# Designing an antibody against the acetolactate synthase small subunit

How can a binder cover a patch that is partly acidic, partly polar and partly greasy? At this site on the acetolactate synthase small subunit, carboxylates and amides lie among hydrophobic helical side chains. Burying the hydrophobic groups is generally favorable, whereas polar groups stripped of water need new partners.

Target sequence: MDQFQQYNHTPQRRVISLLVDNQNGVLARVASLFCRRGFNIDSLTVSATNDPAISRITVTLHGDEQALSQLLLQTERLEVTRQIFELDPAKSLQRELLLLKVACDNQNRAELREISAIYKAKIIDLSPDSMVFELTGKPDKIDAFLTMFNGYEILEQCRTGVTALERGGKHEHMQKPKQEVSESQFPLPGMHCPEA

Starting antibody Fv: VH: EVQLQQSGAELVKPGSSVKISCKTSGDNIDGVRINWVKQSHGKSLEWIGNILFLIRSTRYNQKFKGKATLTVDKSSSTAYIQLNSLTSEDSAVYYCARLGPQNPRTLIFKGFYWGQGTTLTVSS VL: DIVMTQSPASLSASVGDTVTITCRASEFIKNFLTWYQQKQGGSPQLLVYAASNLGDAVPSRFSGSGSGTQFSLKINRLQPEDFGTYYCQHYRRVPSAFGGGTKLEIK

Backbone model:
Amino acid sequence: MDQFQQYNHTPQRRVISLLVDNQNGVLARVASLFCRRGFNIDSLTVSATNDPAISRITVTLHGDEQALSQLLLQTERLEVTRQIFELDPAKSLQRELLLLKVACDNQNRAELREISAIYKAKIIDLSPDSMVFELTGKPDKIDAFLTMFNGYEILEQCRTGVTALERGGKHEHMQKPKQEVSESQFPLPGMHCPEA
Amino acid sequence: EVQLQQSGAELVKPGSSVKISCKTSGDNIDGVRINWVKQSHGKSLEWIGNILFLIRSTRYNQKFKGKATLTVDKSSSTAYIQLNSLTSEDSAVYYCARLGPQNPRTLIFKGFYWGQGTTLTVSS
Amino acid sequence: DIVMTQSPASLSASVGDTVTITCRASEFIKNFLTWYQQKQGGSPQLLVYAASNLGDAVPSRFSGSGSGTQFSLKINRLQPEDFGTYYCQHYRRVPSAFGGGTKLEIK
């Protein structure tokens, strides 16, 4: 992917990490905001964090820098949002799981096995007429793996969507203060530093 | 967008060999499979075989085993068919063809693409 | 090997007519069948894939149908540019094979 000039004319895949209150209905509120603002979500994953009060939502979508900056500002204003930020691919770890079921027969089984071995996918189910692959990796690796099956009969496909973390320890935006509700009612309320 | 550009027409003598090239475009060449097809004058199309760039695995129509050899060069995104021990029955137009890319997120095919053809004439 | 029998071998029709071309496979091929158009002096071009799906930018007056062993290509409201030869091809297994072709001549 070396078409630098295409970046100016083609929206790029963006990965957003969103930390929200672990409450009923939070996922639906976030998804509705993204859709109402005209963004088409490519994938969305939700999981608890190490803090039981906080969930992580990882969203992938296509858009340019300006559109994404507006989305981040709008989402940050939701009362349930604790933090939201875009992940830099160079400074993050991103993974996805694929399950892929392909029809097979005596003529193609060996080729399918060799493709799987090159991508280090696992064959997790084998029948006389089908083969199921499991592949965990970066989204680009998953996409590349899928292109090997052009011309094959794909029977079923499942992708989890992206899960992601920043590399390294703490980052400067992780302790961003939220709007204070009442300082006199809390001994030491959370603090957010507004981001640009 | 897929383009297939074949080498030019060939005029050769019986008993010789010829190598026809097919250059394809696209970002990910590894998943590309090039099919080769023969069309003799006034006759239908015959599938010769195909080759997958990633692992260079080949599949041949038994009729063409020994006659045709399929190879690829990943660095130039080029597939080749070599035809040996040529006779007048090998005179034909030879095509390369491939499936268009499948969008991995929507699974929509873009079609099936053919080269312009290479006319081979074998004459004494 | 799977043999594709295509009929008719040739066909004459007027602009505006509706024509149907058929292919029969000697064995069950599911929907692994493509239809191509080849104009004189040109390469084959995809019309229909997977028996019934139109290729990109193919006019809706073309349609494919069938499954298993019997397949048809229908051309409605024939246009002057539809002149040429039509082929079916199966991809069920190696070797792949083409039908004998149907030459469509416009009166």

All structures and all effects on binding described here were computed rather than measured. Numbering runs sequentially along each chain. Antibody residues are marked heavy or light, and their contact partners belong to the target. Each variant was built from, and compared with, the best design so far, initially the starting Fv.

## 1. CDR-L3

Light p.Arg93Asn left predicted binding essentially unchanged. The arginine had rested against target Gln107, whereas the shorter asparagine only grazed it, suggesting that this contact contributed little. The starting design was retained.

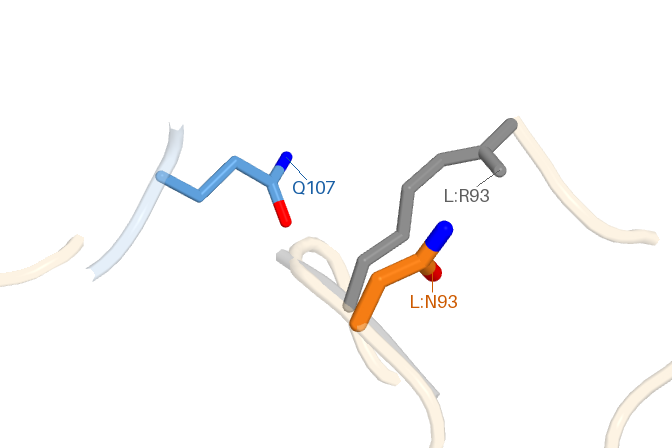
Light p.Arg93Asn beside target Gln107, with the old side chain gray, the new one orange and target residues blue, as in all close-ups. These views use one predicted model apiece and draw its polar contacts as dashes; some don't hold up in repeat predictions, and the text doesn't count them.

## 2. CDR-H3 and CDR-L1

Heavy p.Leu99Asn/p.Pro104Asp with light p.Phe32Tyr was strongly disfavored by the calculation. Heavy Leu99 had packed against Asn150, heavy Pro104 against Asp143 and Leu146, and light Phe32 against Glu153. The variant could not be placed reliably. An aspartate near target Asp143 might be repelled, but no substitution was tested separately.

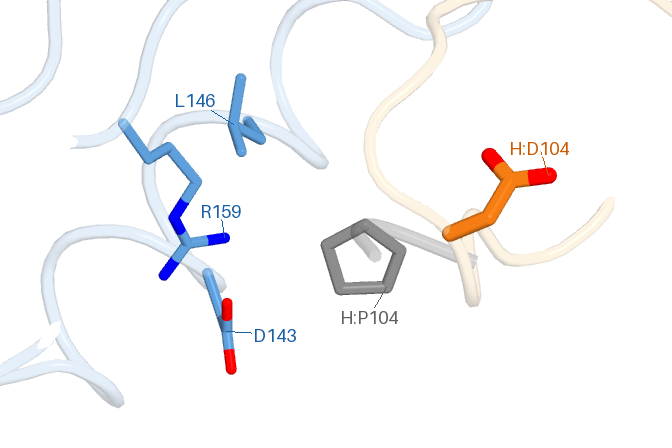
Heavy p.Pro104Asp overlaid on the earlier pose, with target Asp143, Leu146 and Arg159.

## 3. CDR-H2 and CDR-H3

With heavy p.Leu54Lys/p.Arg105Val/p.Phe109Leu, the modelled interaction became much weaker, and no dependable pose emerged. Heavy Arg105 had been near the similarly charged Arg13, and heavy Phe109 had brushed Asn150. Heavy Leu54 had covered Ile118 and Met148, so placing a charge on that hydrophobic patch was one plausible cost.

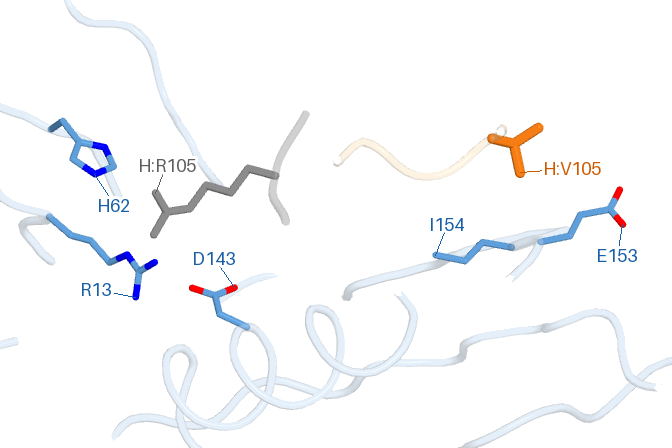
Heavy p.Arg105Val overlaid on the earlier pose, with target residues including Arg13 and Asp143.

## 4. CDR-H3

Heavy p.Phe109Leu alone made no appreciable difference to predicted binding and was not kept. The ring's faint contact with Asn150 disappeared, and leucine found no steady partner. This substitution by itself was therefore unlikely to explain variant 3.

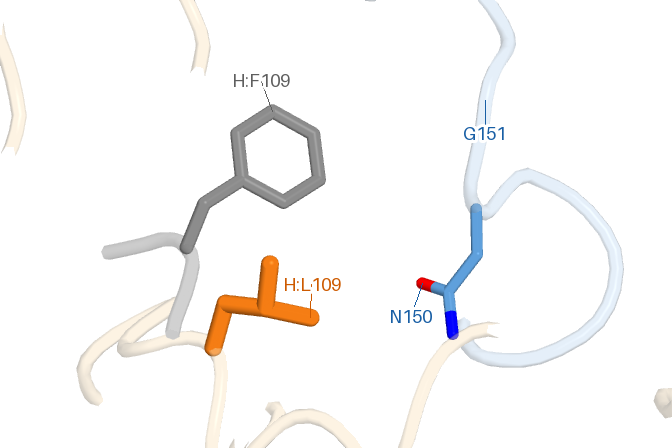
Heavy p.Phe109Leu with target Asn150 and Gly151.

## 5. CDR-L1

Light p.Lys30Ser sharply reduced predicted binding. The lysine had formed a salt bridge with target Glu153, which a short, neutral serine cannot reproduce. The variant's position on the target became uncertain, suggesting that this charge pair helped anchor the light chain.

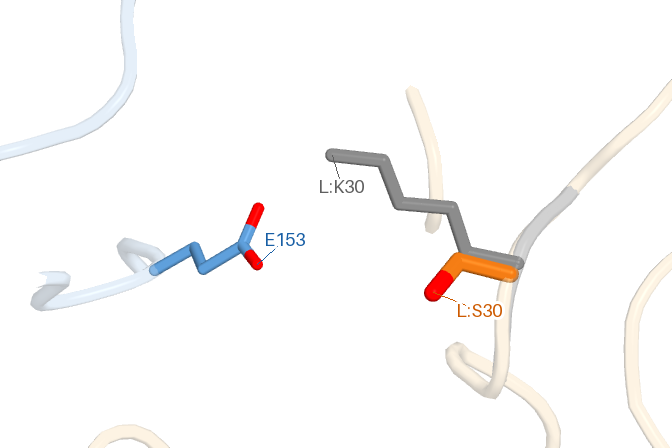
Light p.Lys30Ser overlaid on the earlier pose, with target Glu153.

## 6. CDR-H1 and CDR-H2

Heavy p.Asn28His/p.Gly31Asp/p.Ser57Gly weakened the modelled interaction and gave no trustworthy pose. Heavy Asn28 had lightly touched Ala144 and Thr147, and heavy Gly31 had skimmed Thr147 and Met148. Heavy Ser57 had hydrogen-bonded to Glu111. Losing its hydroxyl may have mattered, as may adding an acid beside a methionine.

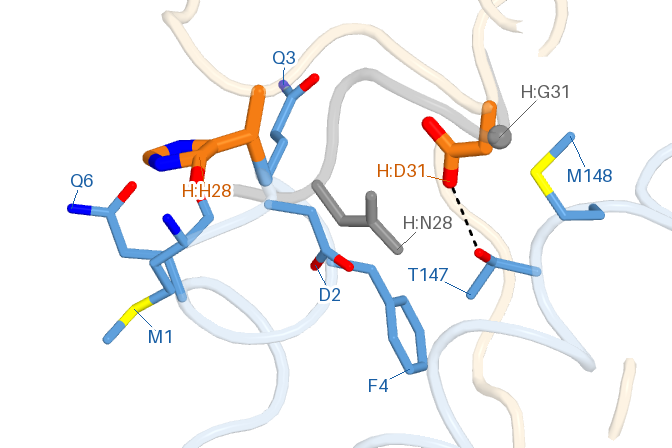
Heavy p.Asn28His/p.Gly31Asp with target Thr147, Met148 and N-terminal residues.

## 7. CDR-H2, CDR-H3 and CDR-L3

Predicted binding was about the same after heavy p.Ile55Val/p.Arg105His with light p.Val94Leu, so these were not carried forward. Heavy Val55 preserved the packing against Glu114. Heavy His105 grazed Asp143 and Arg159, without the arginine's like-charge approach to Arg13. Light Leu94 lacked the valine's backbone hydrogen bond to Gln107.

Elsewhere, light Arg92 gained a salt bridge with Glu153, while heavy Arg33 lost its hydrogen bond to Tyr152 and heavy Leu54 left Ile118. Gains and losses may have cancelled.

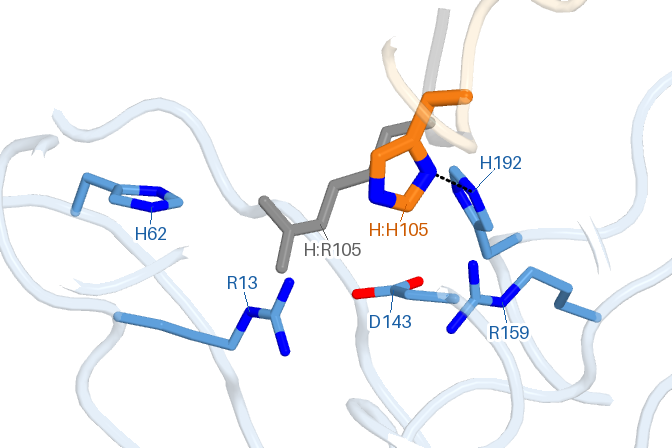
Heavy p.Arg105His with target residues including Arg13, Asp143 and Arg159.

## 8. Across the heavy-chain loops

The calculation heavily disfavored heavy p.Asp27Asn/p.Ile55Phe/p.Leu107Ser, which had no convincing placement. Heavy Asp27 had lacked a steady partner, but heavy Ile55 had lain against Glu114 and heavy Leu107 against Gln157. A bulky ring might have crowded the helix, or the small serine might have left a gap.

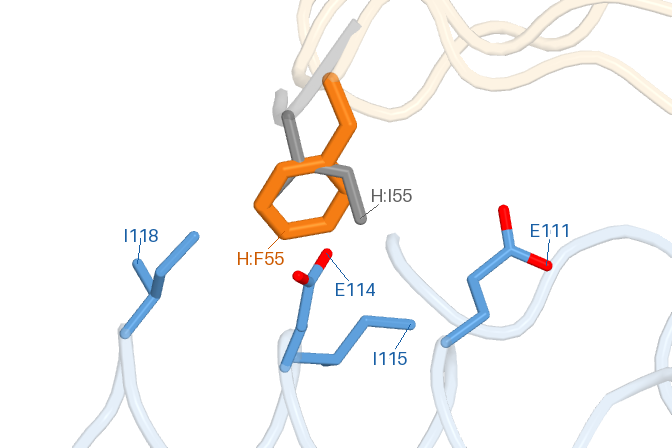
Heavy p.Ile55Phe with target Glu111, Glu114, Ile115 and Ile118.

## 9. CDR-H3

Heavy p.Leu99Gln improved predicted binding. Leucine could only pack against target Asn150, whereas glutamine both packed and hydrogen-bonded, probably a better match for a polar amide. Heavy Gln102 also gained a backbone-to-backbone hydrogen bond with Thr147, heavy Pro104 reached Thr147, and light Arg92 paired with Glu153.

Hydrogen bonds from heavy Arg33 to Tyr152, the heavy Gly100 backbone to Asn150 and the light Val94 backbone to Gln107 were lost. This variant became the best design so far.

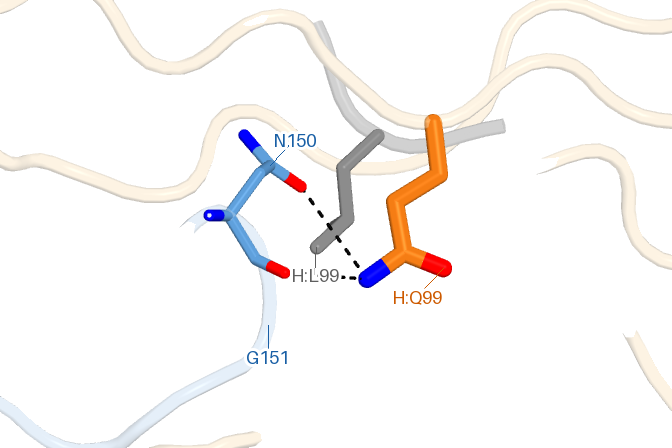
Heavy p.Leu99Gln with target Asn150 and Gly151.

## 10. CDR-H2, CDR-H3 and CDR-L3

Heavy p.Ile55Val/p.Pro104Val with light p.Arg93Asn greatly reduced predicted binding, leaving the pose unresolved. Heavy Ile55 had contacted Glu111 and Glu114, while light Arg93 had no steady partner. Both of their replacements had been tolerated in earlier backgrounds. Suspicion thus fell, without proof, on losing heavy Pro104, whose ring restrained the backbone and lay against Asp143, Leu146 and Thr147.

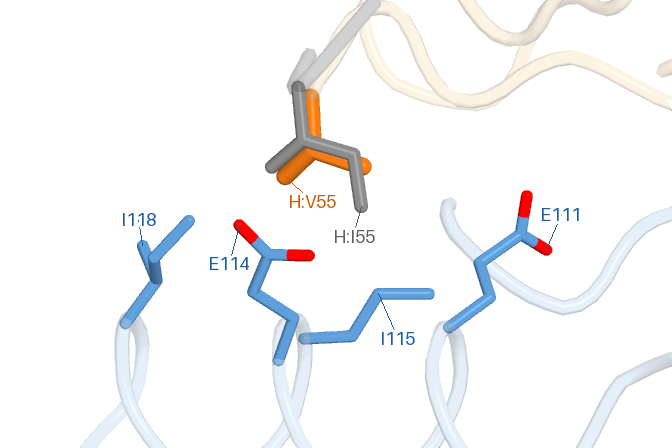
Heavy p.Ile55Val overlaid on the earlier pose, with target Glu111, Glu114, Ile115 and Ile118.

## 11. Across the heavy-chain loops

The modelled interaction was far weaker with heavy p.Arg33Lys/p.Ile55Leu/p.Leu107Ile. Heavy Lys33 kept the salt bridge with Glu111, heavy Leu55 held Glu114 but not Glu111, and heavy Ile107 added Leu146 to the existing Ile154 contact. The pose shifted, however, and heavy Gln99 lost its hydrogen bond to Asn150. Preserving charge and hydrophobicity apparently did not preserve the fit.

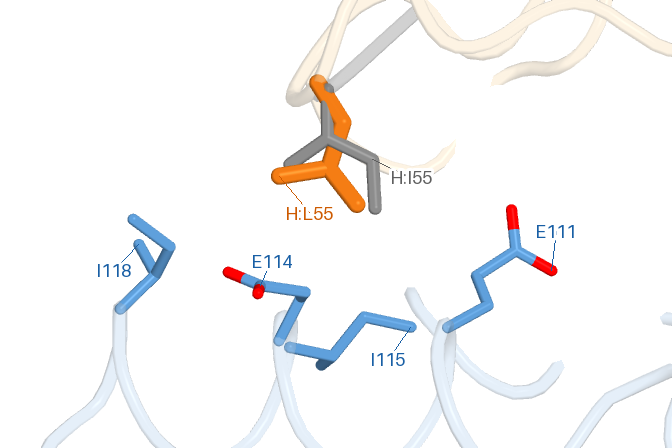
Heavy p.Ile55Leu with target Glu111, Glu114, Ile115 and Ile118.

## 12. CDR-H1

Heavy p.Gly31His caused a large drop in predicted binding. Glycine had only skimmed Thr147 and Met148. Histidine packed against these and Ala144, and hydrogen-bonded to Tyr119, Thr147 and the Ala144 backbone. Yet the antibody shifted, heavy Gln102 lost its packing and backbone bond with Thr147, and heavy Ser57 no longer packed against Glu111. The new contacts seemed to cost more than they supplied.

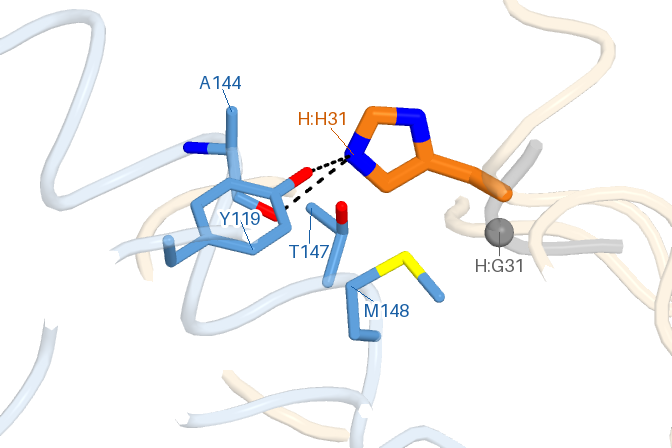
Heavy p.Gly31His with target Tyr119, Ala144, Thr147 and Met148.

## 13. CDR-H1 and CDR-H3

Heavy p.Gly31Tyr/p.Gln99Leu/p.Gly100Glu was strongly disfavored in the model. Heavy Tyr31 pressed against Thr147 and Met148, heavy Leu99 gave up the glutamine's hydrogen bond to Asn150, and heavy Glu100 bonded to Asn150 through its backbone, where glycine had hardly touched. Heavy Gln102 again lost Thr147, and heavy Arg105 approached the positive Arg159. Blame could not be assigned to one substitution.

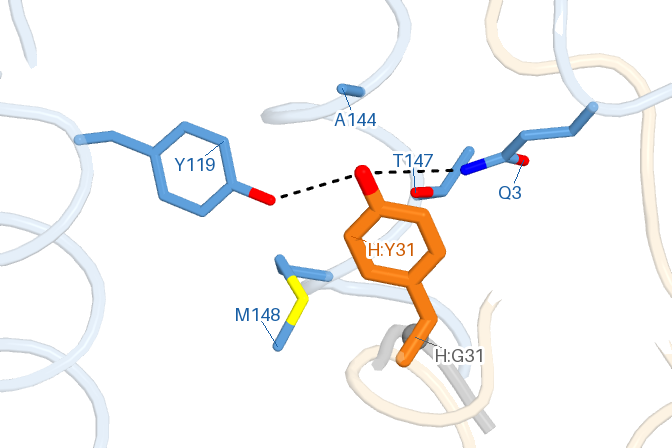
Heavy p.Gly31Tyr with target residues including Thr147 and Met148.

## 14. CDR-L3

Light p.Val94Asn was roughly neutral in the calculation and was set aside. Valine's packing against target Gln107 gave way to a glancing contact, again suggesting that side-chain packing at this edge mattered little.

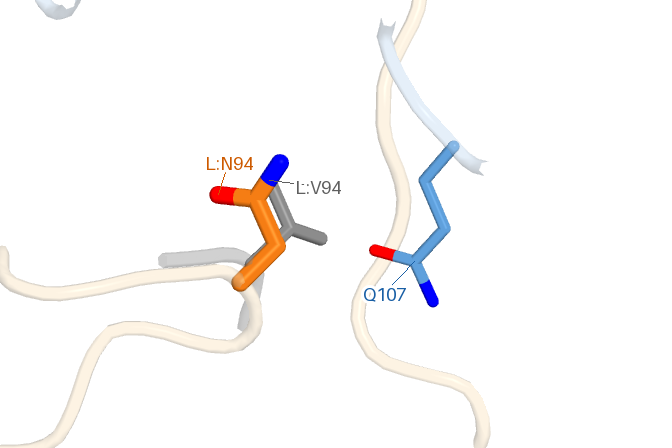
Light p.Val94Asn with target Gln107.

## 15. CDR-H1, CDR-H3 and CDR-L3

Heavy p.Gly31His/p.Gln102Phe with light p.Val94Asn strengthened the modelled interaction. Heavy His31 packed against Thr147 and Met148. Heavy Phe102 lay against Thr147 and Asn150, without the glutamine's hydrogen bonds to them, and light Asn94 made a backbone hydrogen bond to Gln107. Heavy Arg33 and Gly100 recovered their bonds to Tyr152 and Asn150, respectively, although heavy Gln99 lost its bond to Asn150 and heavy Pro104 left Thr147.

Individually, heavy His31 had been strongly disfavored and light Asn94 neutral. Perhaps heavy Phe102 could share Thr147 with the histidine where glutamine could not, but p.Gln102Phe was never tested alone. All three substitutions were carried forward in the new best design so far.

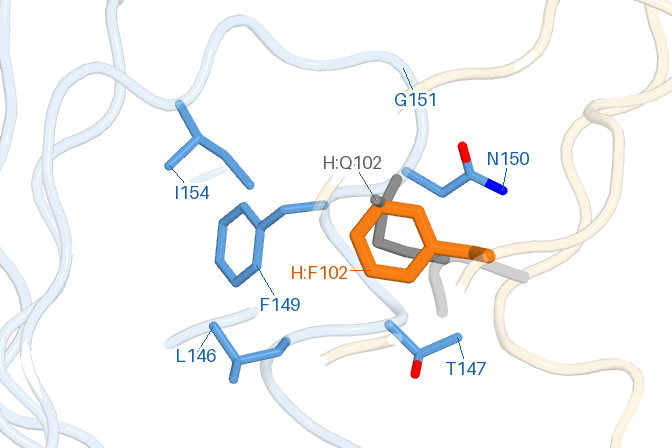
Heavy p.Gln102Phe with target residues including Leu146, Thr147 and Asn150.

## 16. CDR-H1

Predicted binding was reduced by heavy p.Asp30Glu. Both acids merely brushed Met148, so local contacts did not explain the result. The pose moved, and although other hydrogen bonds formed, heavy Arg59 lost its salt bridge with Glu111, and heavy Arg33 and Gly100 lost their bonds to Tyr152 and Asn150, respectively.

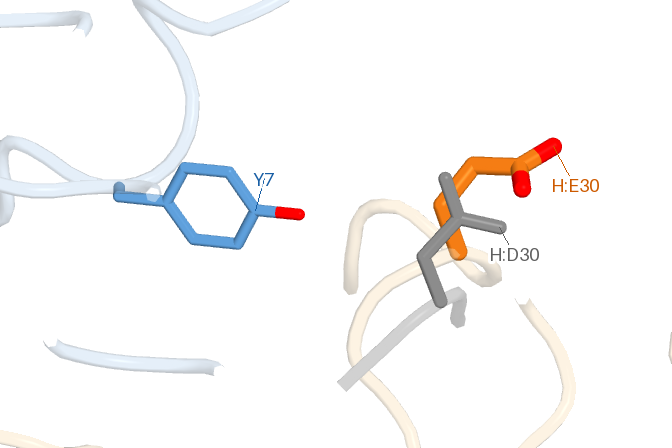
Heavy p.Asp30Glu with target Tyr7.

## 17. CDR-H3

Heavy p.Phe102Val made the modelled interaction much weaker. The smaller valine still reached Asn150 but not Thr147. Heavy His31 also left Thr147, heavy Pro104 left Leu146, and heavy Arg33 lost its bond to Tyr152. In this background, the aromatic ring appeared to support its neighbors' contacts as well as its own.

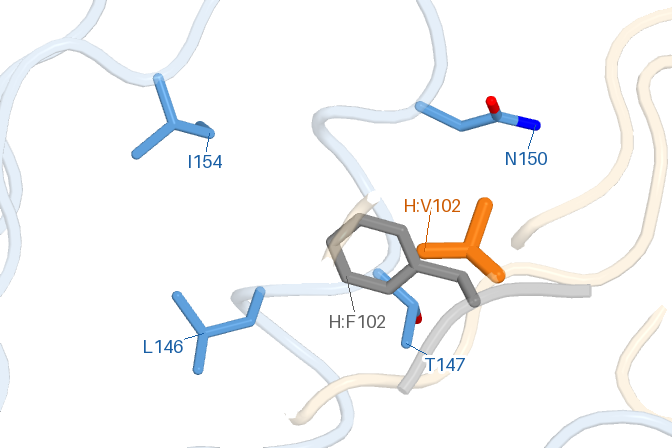
Heavy p.Phe102Val with target Leu146, Thr147, Asn150 and Ile154.

## What this target wants from a binder

Variant 15 was the best overall, carrying heavy p.Gly31His/p.Leu99Gln/p.Gln102Phe and light p.Val94Asn. Its predicted binding was far better than that of the starting Fv, and its interface was modelled with moderate confidence.

Final design: VH: EVQLQQSGAELVKPGSSVKISCKTSGDNIDHVRINWVKQSHGKSLEWIGNILFLIRSTRYNQKFKGKATLTVDKSSSTAYIQLNSLTSEDSAVYYCARQGPFNPRTLIFKGFYWGQGTTLTVSS VL: DIVMTQSPASLSASVGDTVTITCRASEFIKNFLTWYQQKQGGSPQLLVYAASNLGDAVPSRFSGSGSGTQFSLKINRLQPEDFGTYYCQHYRRNPSAFGGGTKLEIK

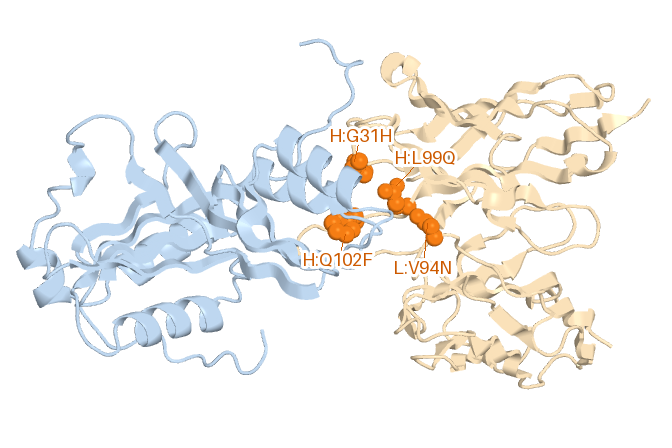
The final complex, with the target pale blue, the antibody pale orange and side chains that differ from the start as orange spheres.

The predictions favored positive partners for the target's acids: light Lys30 and Arg92 at Glu153, and heavy Arg33 and Arg59 at Glu111, supported by the heavy Ser57 hydroxyl. Of these, only light Lys30 was tested alone. Nonpolar heavy Leu52, Leu54 and Ile55 covered the helical surface, while heavy Pro104 and Leu107 met Leu146 and its neighbors.

Around target Thr147, Met148 and Asn150, the calculation favored glutamine over leucine at heavy 99, and the large ring of heavy Phe102 together with heavy His31. Light 93 and 94 and heavy 109 tolerated the single substitutions tried.

The predictions argued against removing the light Lys30 charge, shrinking heavy Phe102, lengthening heavy Asp30, or enlarging heavy 31 while Gln102 remained. Less certainly, they discouraged charging heavy 54 or replacing heavy Pro104. New contacts were favored when the surrounding loops could still fit the target.